The target is an oxidoreductase C-terminal domain-containing protein from Actinomycetes.

Target sequence: MPWFWSDQFDLKLQIAGLWTGHDYYVVRGVPERESFSVLYYRDDDLMAVASVNAPSDYMVVRKALTQESTIRAEDARDVSVSLRELIRPLPGNVRRRRRRP

Starting nanobody, numbered sequentially along the chain: QVQLQESGGGLVQAGGSLRLSCAASGRNFTIIASGWFRQAPGKEREFVAAVIWPEGFTYNADSVKGRFTISRDNAKNTVSLQMNSLKPEDTAVYYCAAIVASDDTGELSQYWGQGTQVTVSS

Predicted complex (target, then binder):
């Protein structure tokens, strides 16, 4: 998963996931304090994250995206709870998305 | 591929203002983030400001906070940098950068413009 601008620049921008087709987002953290994450969703499926100076959020979402897990959008806004505690398995046979061959 | 084209550089007196623009062109891409970086003679390239698309969340380097404002126009695939209260220390080549996702594959790639010179005279 790519890291952008973090090693040579005073910005840790970390991005994971797929952006095409998202329909809403949740902001976790406070953009004015320059530490925050934007989590992207389509049909309540977690699709992607862009984190600014929030490497813990990035790592958790990246793990969820690779392990058939998700984080509920309504829970993700609450910074008092670690995203790690919010990881949930994807529903088994009720998955709404199909992988293309 | 995606191409980035900067414009708006030039010569300005200290205390003045300039607005830089960077247009992204190409096929089948979505911009995830855009940024402005700068390089003064004899120095390493440094971060100036970044914006997350499409919502417009921003981050600025400490050296330019309160003076520079990054913004984007989703319809035009353009990012801009409004530079106010310019100082001689702001003299540099300014580069636009973007992180894009391929609409076809989802693959993330980073692109850079060729740079535009900003010179601030005392």
């Amino acid at each position: 998963m790519p890291w952008f601008w973090s090693d040579q620049f005073d910005l840790k921008l970390q991005i994971a996931g797929l952006w095409t087709g998202h329909d809403y987002y949740v902001v976790r953290g406070v953009p004015e304090r320059e530490s925050f994450s934007v989590l992207y969703y389509r049909d309540d499926d977690l699709m992607a994250v862009a984190s600014v100076n929030a490497p813990s959020d990035y790592m958790v979402v990246r793990k969820a995206l690779t392990q058939e897990s998700t984080i509920r959008a309504e829970d993700a806004r609450d910074v008092s709870v670690s995203l790690r505690e919010l990881i949930r398995p994807l529903p088994g046979n009720v998955r709404r998305r199909r992988r293309r061959p | 591929q995606v191409q980035l084209q900067e414009s708006g550089g030039g010569l300005v007196q200290a205390g003045g203002s300039l607005r830089l623009s960077c247009a992204a062109s190409g096929r089948n891409f979505t911009i995830i983030a855009s940024g402005w970086f700068r390089q003064a003679p004899g120095k390493e390239r440094e971060f100036v400001a970044a914006v997350i698309w499409p919502e417009g969340f921003t981050y600025n380097a400490d050296s330019v906070k309160g003076r520079f404002t990054i913004s984007r126009d989703n319809a035009k695939n353009t990012v801009s940098l409004q530079m106010n209260s310019l100082k001689p220390e702001d003299t540099a080549v300014y580069y636009c950068a973007a992180i894009v996702a391929s609409d076809d594959t989802g693959e993330l790639s980073q692109y850079w413009g060729q740079g535009t010179q900003v010179t601030v005279s005392s």

All structures and binding outcomes here are computed predictions, not laboratory measurements.

## Round 1: positions 54 and 106

Q: The binder's Pro54, in CDR2, rests on the target's His22, and Gly106, in CDR3, grazes the target's Leu18. Is a variant with Pro54→Met and Gly106→Ser predicted to bind the target better or worse than the starting design?

A: Neither; it is predicted to be about the same, and the starting design stays. Met54 keeps the contact and Ser106 settles against the target's Leu18, but the binder's Phe57 leaves the target's Tyr25. Gains and losses may cancel.

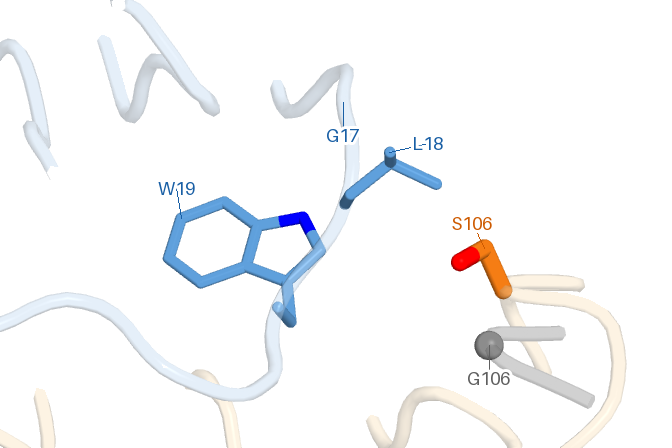
Gly106→Ser near the target's Leu18, with the old side chain gray, the new one orange and target residues blue. Throughout, dashed lines are the polar contacts of just the one model drawn; the description keeps to bonds found in a majority of the models.

## Round 2: positions 33, 54 and 106

Q: The binder's Ala33, in CDR1, lightly touches the target's Trp5 and Leu13. Is a variant with Ala33→Gly, Pro54→Glu and Gly106→Leu predicted to bind more strongly?

A: No, it is predicted to bind more weakly and is set aside. The complex cannot be modelled with confidence, so contacts offer no explanation.

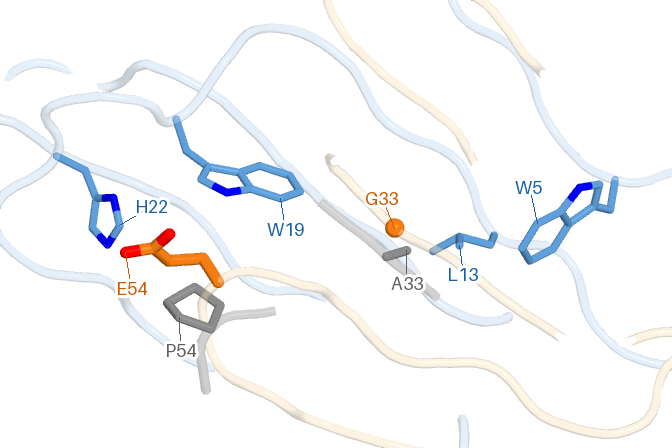
Pro54→Glu and Ala33→Gly with the target's Trp5, Leu13, Trp19 and His22.

## Round 3: position 59

Q: The binder's Tyr59, in CDR2, lies against the target's Leu11, Glu34 and Val52. Is predicted binding lower or higher after Tyr59→Leu?

A: Higher, making this the best design so far. Leu59 keeps the same partners, and the neighboring Asn60 gains a backbone hydrogen bond to the target's Glu34. The smaller, nonpolar side chain probably suits this partly hydrophobic patch and lets the chain settle closer.

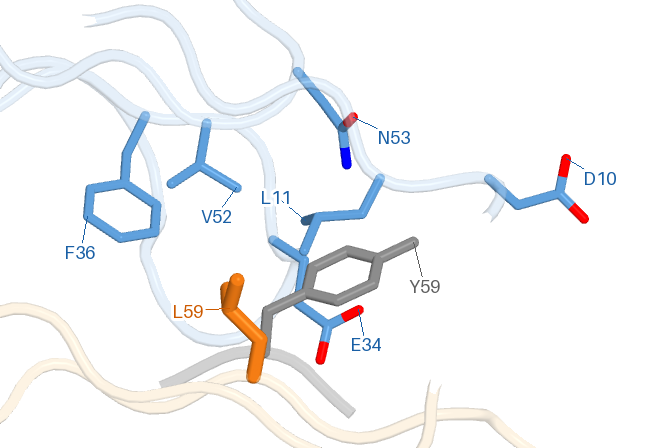
Tyr59→Leu among the target's Leu11, Glu34 and Val52.

## Round 4: positions 32 and 55

Q: The binder's Ile32, in CDR1, contacts the target's Ile15 and Trp19, while Glu55, in CDR2, leans on the target's Tyr25. With Ile32→Ala and Glu55→Gly, is predicted binding better or worse than in the best design so far?

A: Better; predicted binding improves, and both mutations carry forward. The shortened residues only brush their partners, and the binder's Lys65 loses its salt bridge to the target's Glu34. However, the binder's Thr30 and Pro54 now reach the target's Trp19, and Pro54 gains a backbone hydrogen bond to its Tyr40. Glycine's flexibility may help CDR2 settle, though neither mutation is tested alone.

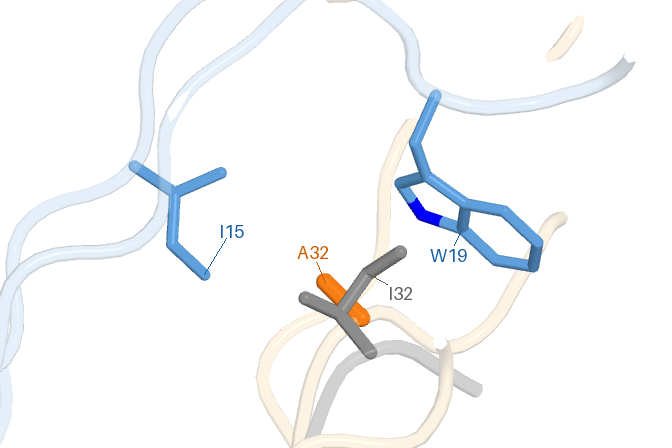
Ile32→Ala beside the target's Ile15 and Trp19.

## Round 5: positions 55 and 108

Q: The binder's Gly55 skims the target's Tyr25, and Leu108, in CDR3, sits on the target's Phe4 and Ile15. Are Gly55→Leu and Leu108→Glu predicted to strengthen binding?

A: No, predicted binding is far weaker, and the pair is dropped. Leu55 reaches the target's Tyr25 and Val38, but Glu108 makes only glancing contacts, the binder shifts, and Pro54 loses its hydrogen bond. Bulk at 55 could displace the loop, and a charge at 108 could suit the nonpolar surface poorly.

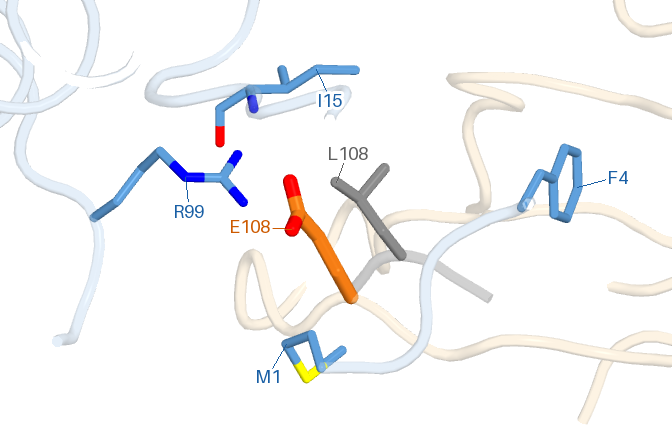
Leu108→Glu with the target's Met1, Phe4 and Ile15.

## Round 6: positions 57 and 108

Q: The binder's Phe57, in CDR2, covers the target's Tyr25, Val27, Phe36 and Val38, and Leu108 meets the target's Phe4 and Ile15. Is predicted binding lower or higher after Phe57→Thr and Leu108→Val?

A: Much lower, so neither is kept. Thr57 reaches only the target's Pro31 and Phe36, while Val108 has no lasting contact. Threonine is probably too small and polar to replace a ring on this broad hydrophobic patch, although valine may share the cost.

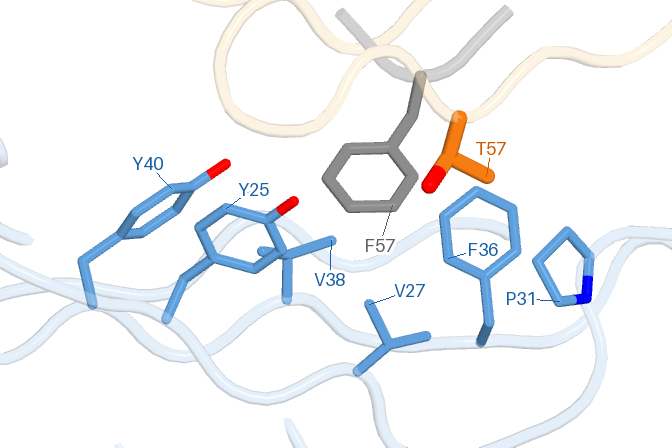
Phe57→Thr against the target's Tyr25, Val27, Phe36 and Val38.

## Round 7: positions 54, 99 and 108

Q: The binder's Pro54 now contacts the target's Trp19 and Tyr40. In CDR3, Ile99 touches the target's Phe4, Trp5, Leu13 and Ile15, sharing Phe4 and Ile15 with Leu108. Is the variant with Pro54→Met, Ile99→Val and Leu108→Thr expected to bind better or worse than the best design so far?

A: Worse; predicted binding drops, and the variant is discarded. Met54 preserves proline's contacts and adds the target's His22. Val99 trades its partners for the target's Trp3, and Thr108 hardly touches anything. Since Met54 appeared tolerable in round 1, the shortened CDR3 side chains are the likelier cause.

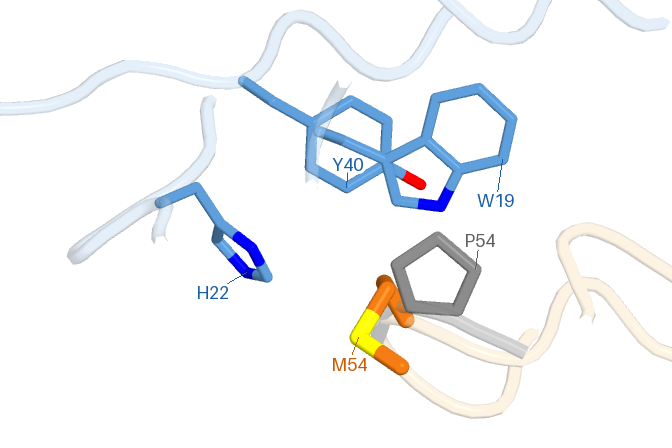
Pro54→Met with the target's Trp19, His22 and Tyr40.

## Round 8: position 53

Q: The binder's Trp53, in CDR2, has no persistent target contact in the best design so far. Is the Trp53→Leu variant predicted to bind more strongly?

A: No, it is predicted to bind far more weakly, so tryptophan stays. Leu53 grazes the target's Trp19 and Tyr40, while the binder's Ile52 comes away from the target's Phe36 and Ala50. Direct contacts do not explain the loss; the large ring may support the loop's shape.

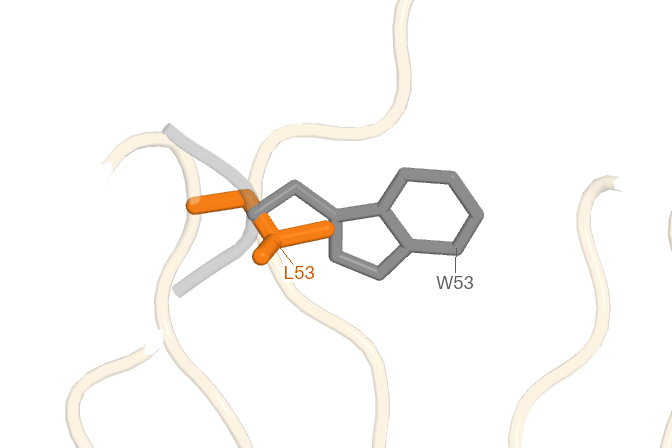
Trp53→Leu, with no target residue close enough to be drawn.

## Round 9: positions 32, 33 and 103

Q: The binder's Ala32 brushes the target's Ile15 and Trp19, and Ala33 brushes the target's Trp5 and Leu13. Asp103, in CDR3, makes no regular contact. Is predicted binding lower or higher after Ala32→Ile, Ala33→Val and Asp103→Gly?

A: Higher, and this becomes the best design so far. Ile32 regains its original contacts, Val33 nestles against the target's Trp5, Leu13 and Ile15, and the binder's Lys65 recovers its salt bridge. Gly103 remains out of contact. Fuller hydrophobic packing by CDR1 is a plausible reason, but the mutations' separate contributions are unknown.

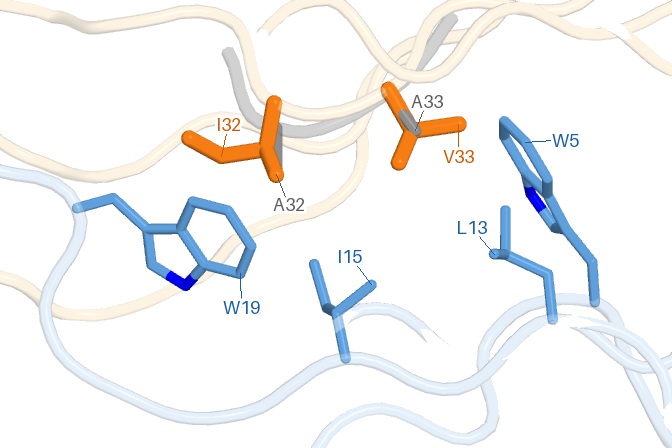
Ala33→Val and Ala32→Ile with the target's Trp5, Leu13, Ile15 and Trp19.

## Round 10: positions 35 and 108

Q: The binder's Gly35, in CDR1, just reaches the target's Trp5, and Leu108 now rests on the target's Ile15 and Trp19. Is predicted binding better or worse with Gly35→Arg and Leu108→Ile?

A: Worse; predicted binding falls, and both are left behind. Arg35 hydrogen-bonds to the target's Ser6, and Ile108 moves to its Pro2, Trp3 and Phe4. The binder's Phe37 loses the target's Trp5, suggesting that arginine crowds the space around that ring.

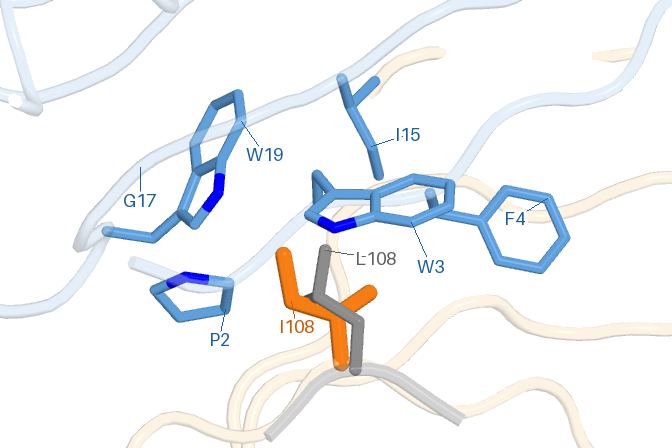
Leu108→Ile with the target's Pro2, Trp3, Phe4, Ile15 and Trp19.

## Round 11: position 32

Q: The binder's Ile32 bridges the target's Ile15 and Trp19. Is Ile32→Leu predicted to bind more strongly?

A: No, predicted binding is much weaker, and isoleucine stays. Leu32 keeps only the target's Trp19, and the binder's Leu108 also loses the target's Ile15. These side chains are isomers, so shape probably matters: leucine branches farther from the backbone and may disturb the surrounding packing.

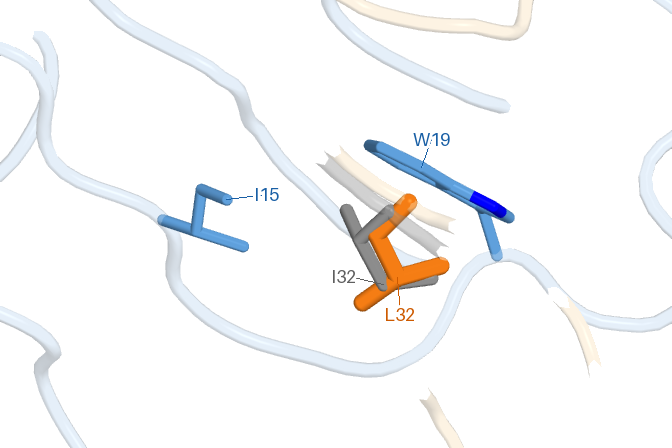
Ile32→Leu beside the target's Ile15 and Trp19.

## Round 12: positions 33, 35 and 97

Q: The binder's Val33 contacts the target's Trp5, Leu13 and Ile15. Gly35 grazes the same tryptophan, and Ala97, in CDR3, lies against it. Is predicted binding lower or higher after Val33→Asp, Gly35→Ser and Ala97→Ser?

A: Far lower, so none carries forward. The binder shifts, Asp33 retains only the target's Leu13, and neither serine holds a contact. Polar groups probably make poor neighbors for the target's Trp5, because burying them means shedding bound water.

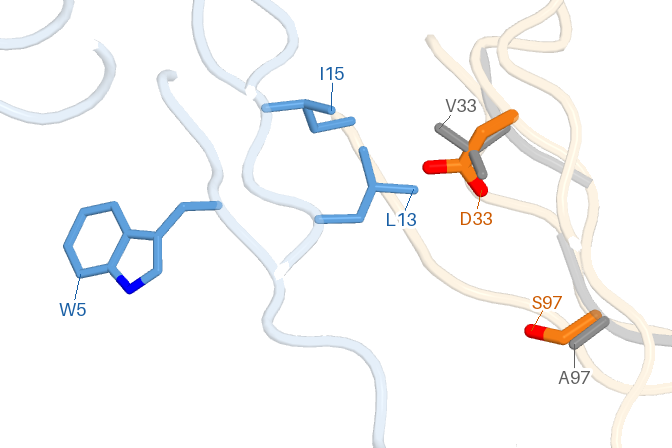
Val33→Asp and Ala97→Ser with the target's Trp5, Leu13 and Ile15.

## Round 13: positions 108 and 109

Q: The binder's Leu108 touches the target's Ile15 and Trp19, while Ser109 has no stable partner. With Leu108→Val and Ser109→Asp, is the nanobody predicted to bind its target better or worse?

A: Neither; predicted binding is comparable, and the best design so far stands. Val108 switches to the target's Phe4, and Asp109 stays clear. Valine thus seems tolerable here, which points toward Phe57→Thr as the main cost in round 6, though the surrounding design differs.

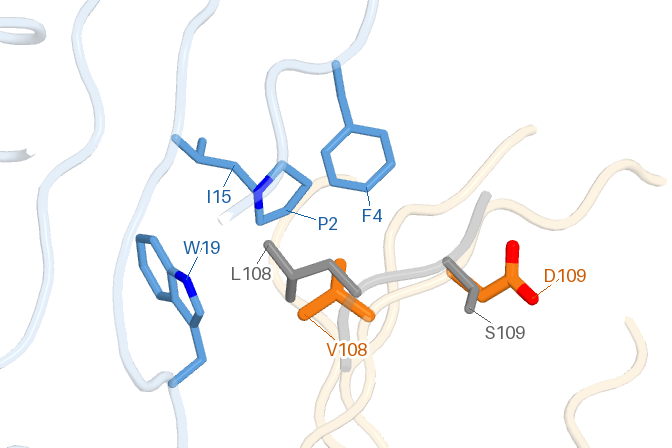
Leu108→Val and Ser109→Asp with the target's Phe4, Ile15 and Trp19.

## Round 14: positions 57 and 97

Q: The binder's Phe57 spans the target's Tyr25, Val27, Phe36 and Val38, and Ala97 abuts the target's Trp5. Are Phe57→Glu and Ala97→Met predicted to strengthen binding?

A: No, predicted binding weakens greatly, and both are dropped. The binder changes position, Glu57 misses the target's Tyr25 and Val38, and both Met97 and the binder's Phe37 lose the target's Trp5. Charge on the hydrophobic patch and bulk beside the tryptophan could each contribute.

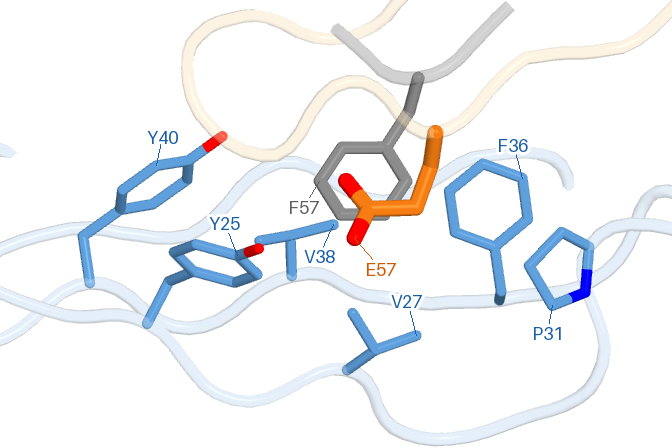
Phe57→Glu against the target's Tyr25, Val27, Phe36 and Val38.

## Round 15: positions 52, 59 and 110

Q: The binder's Ile52, in CDR2, contacts the target's Leu13 and Ala50, and Leu59 meets its Leu11, Glu34 and Val52. The binder's Gln110, in CDR3, hydrogen-bonds to the target's Trp5. Is predicted binding lower or higher after Ile52→His, Leu59→Asn and Gln110→Asn?

A: Much lower, and the variant is not kept. No reliable arrangement of the complex emerges, so any reason is tentative. Two hydrophobic side chains turn polar, and the shorter Asn110 may fall short of its partner.

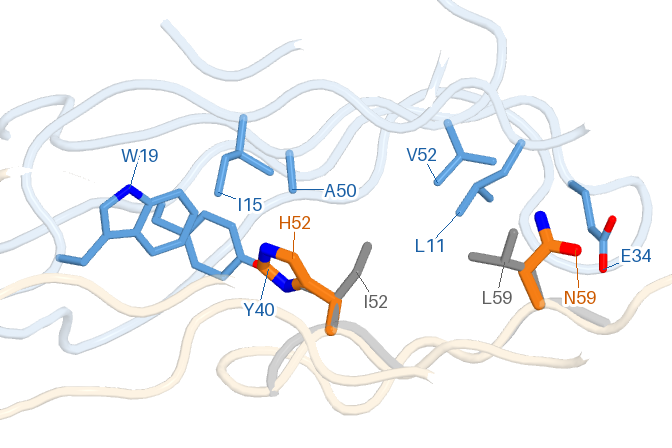
Ile52→His and Leu59→Asn laid onto the earlier design's pose, with the target's Leu11, Glu34, Ala50 and Val52.

## Round 16: positions 32 and 101

Q: The binder's Ile32 sits on the target's Ile15 and Trp19, and Ala101, in CDR3, skims that tryptophan. Is predicted binding better or worse with Ile32→Phe and Ala101→Val?

A: Far worse; predicted binding drops, and neither is retained. Phe32 adds the target's Tyr40 and Ala50, and Val101 reaches its Leu18. Yet the binder's Val33 loses the target's Ile15, and the binder's Ile52 loses the target's Leu13. The added bulk may pry these neighbors away.

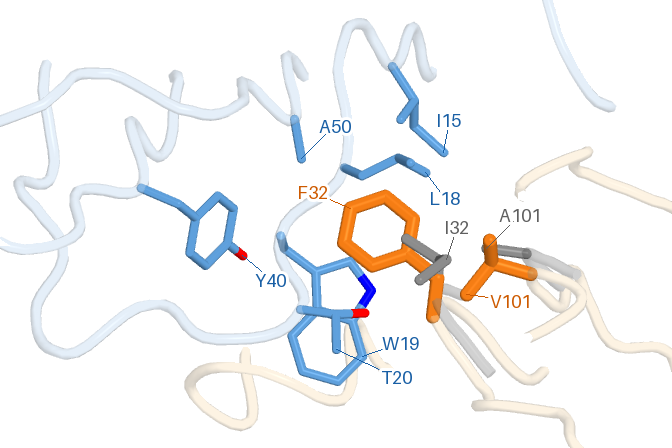
Ile32→Phe and Ala101→Val with the target's Ile15, Leu18, Trp19, Tyr40 and Ala50.

## The best design and what the target favors

The best design comes from round 9 and carries Ala33→Val, Glu55→Gly, Tyr59→Leu and Asp103→Gly. It is predicted to bind far better than the start, with a confidently modelled interface.

Final sequence: QVQLQESGGGLVQAGGSLRLSCAASGRNFTIIVSGWFRQAPGKEREFVAAVIWPGGFTLNADSVKGRFTISRDNAKNTVSLQMNSLKPEDTAVYYCAAIVASGDTGELSQYWGQGTQVTVSS

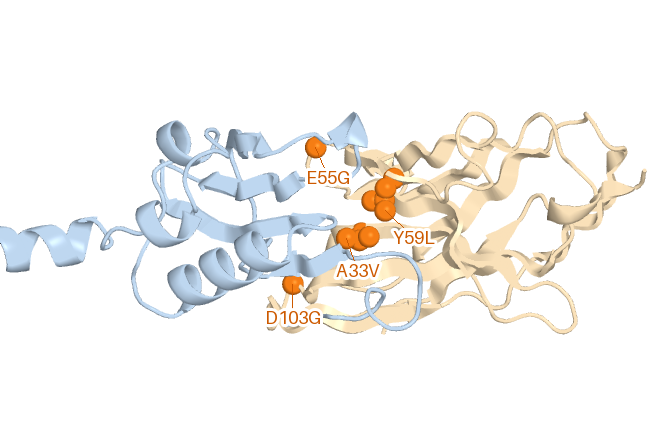
The final complex, with the target pale blue, the binder pale orange and side chains that differ from the start as orange spheres.

The predictions favor closely fitted hydrophobic side chains. The binder's Ile32, Val33, Ile52 and Ile99 cover the surface formed by the target's Trp5, Leu13, Ile15 and Trp19. The binder's aromatic Phe57 spans the patch around the target's Phe36, and Leu59 suits the target's Leu11 and Val52. Small residues at binder positions 35 and 97 appear to leave room for the target's Trp5 to meet the binder's Phe37 and Gln110.

In CDR2, the predictions favor keeping Trp53 and the flexible Gly55, along with Pro54's backbone hydrogen bond to the target's Tyr40. The binder's Asn60 and Lys65 supply polar partners for the target's Glu34, and position 108 seems to accept leucine or valine.

The predictions disfavor leucine at binder positions 32 and 53. With less certainty, because the mutations come in groups, they also disfavor polar or charged residues at 33, 52, 57 and 59, and extra bulk at 32, 35, 55 and 97.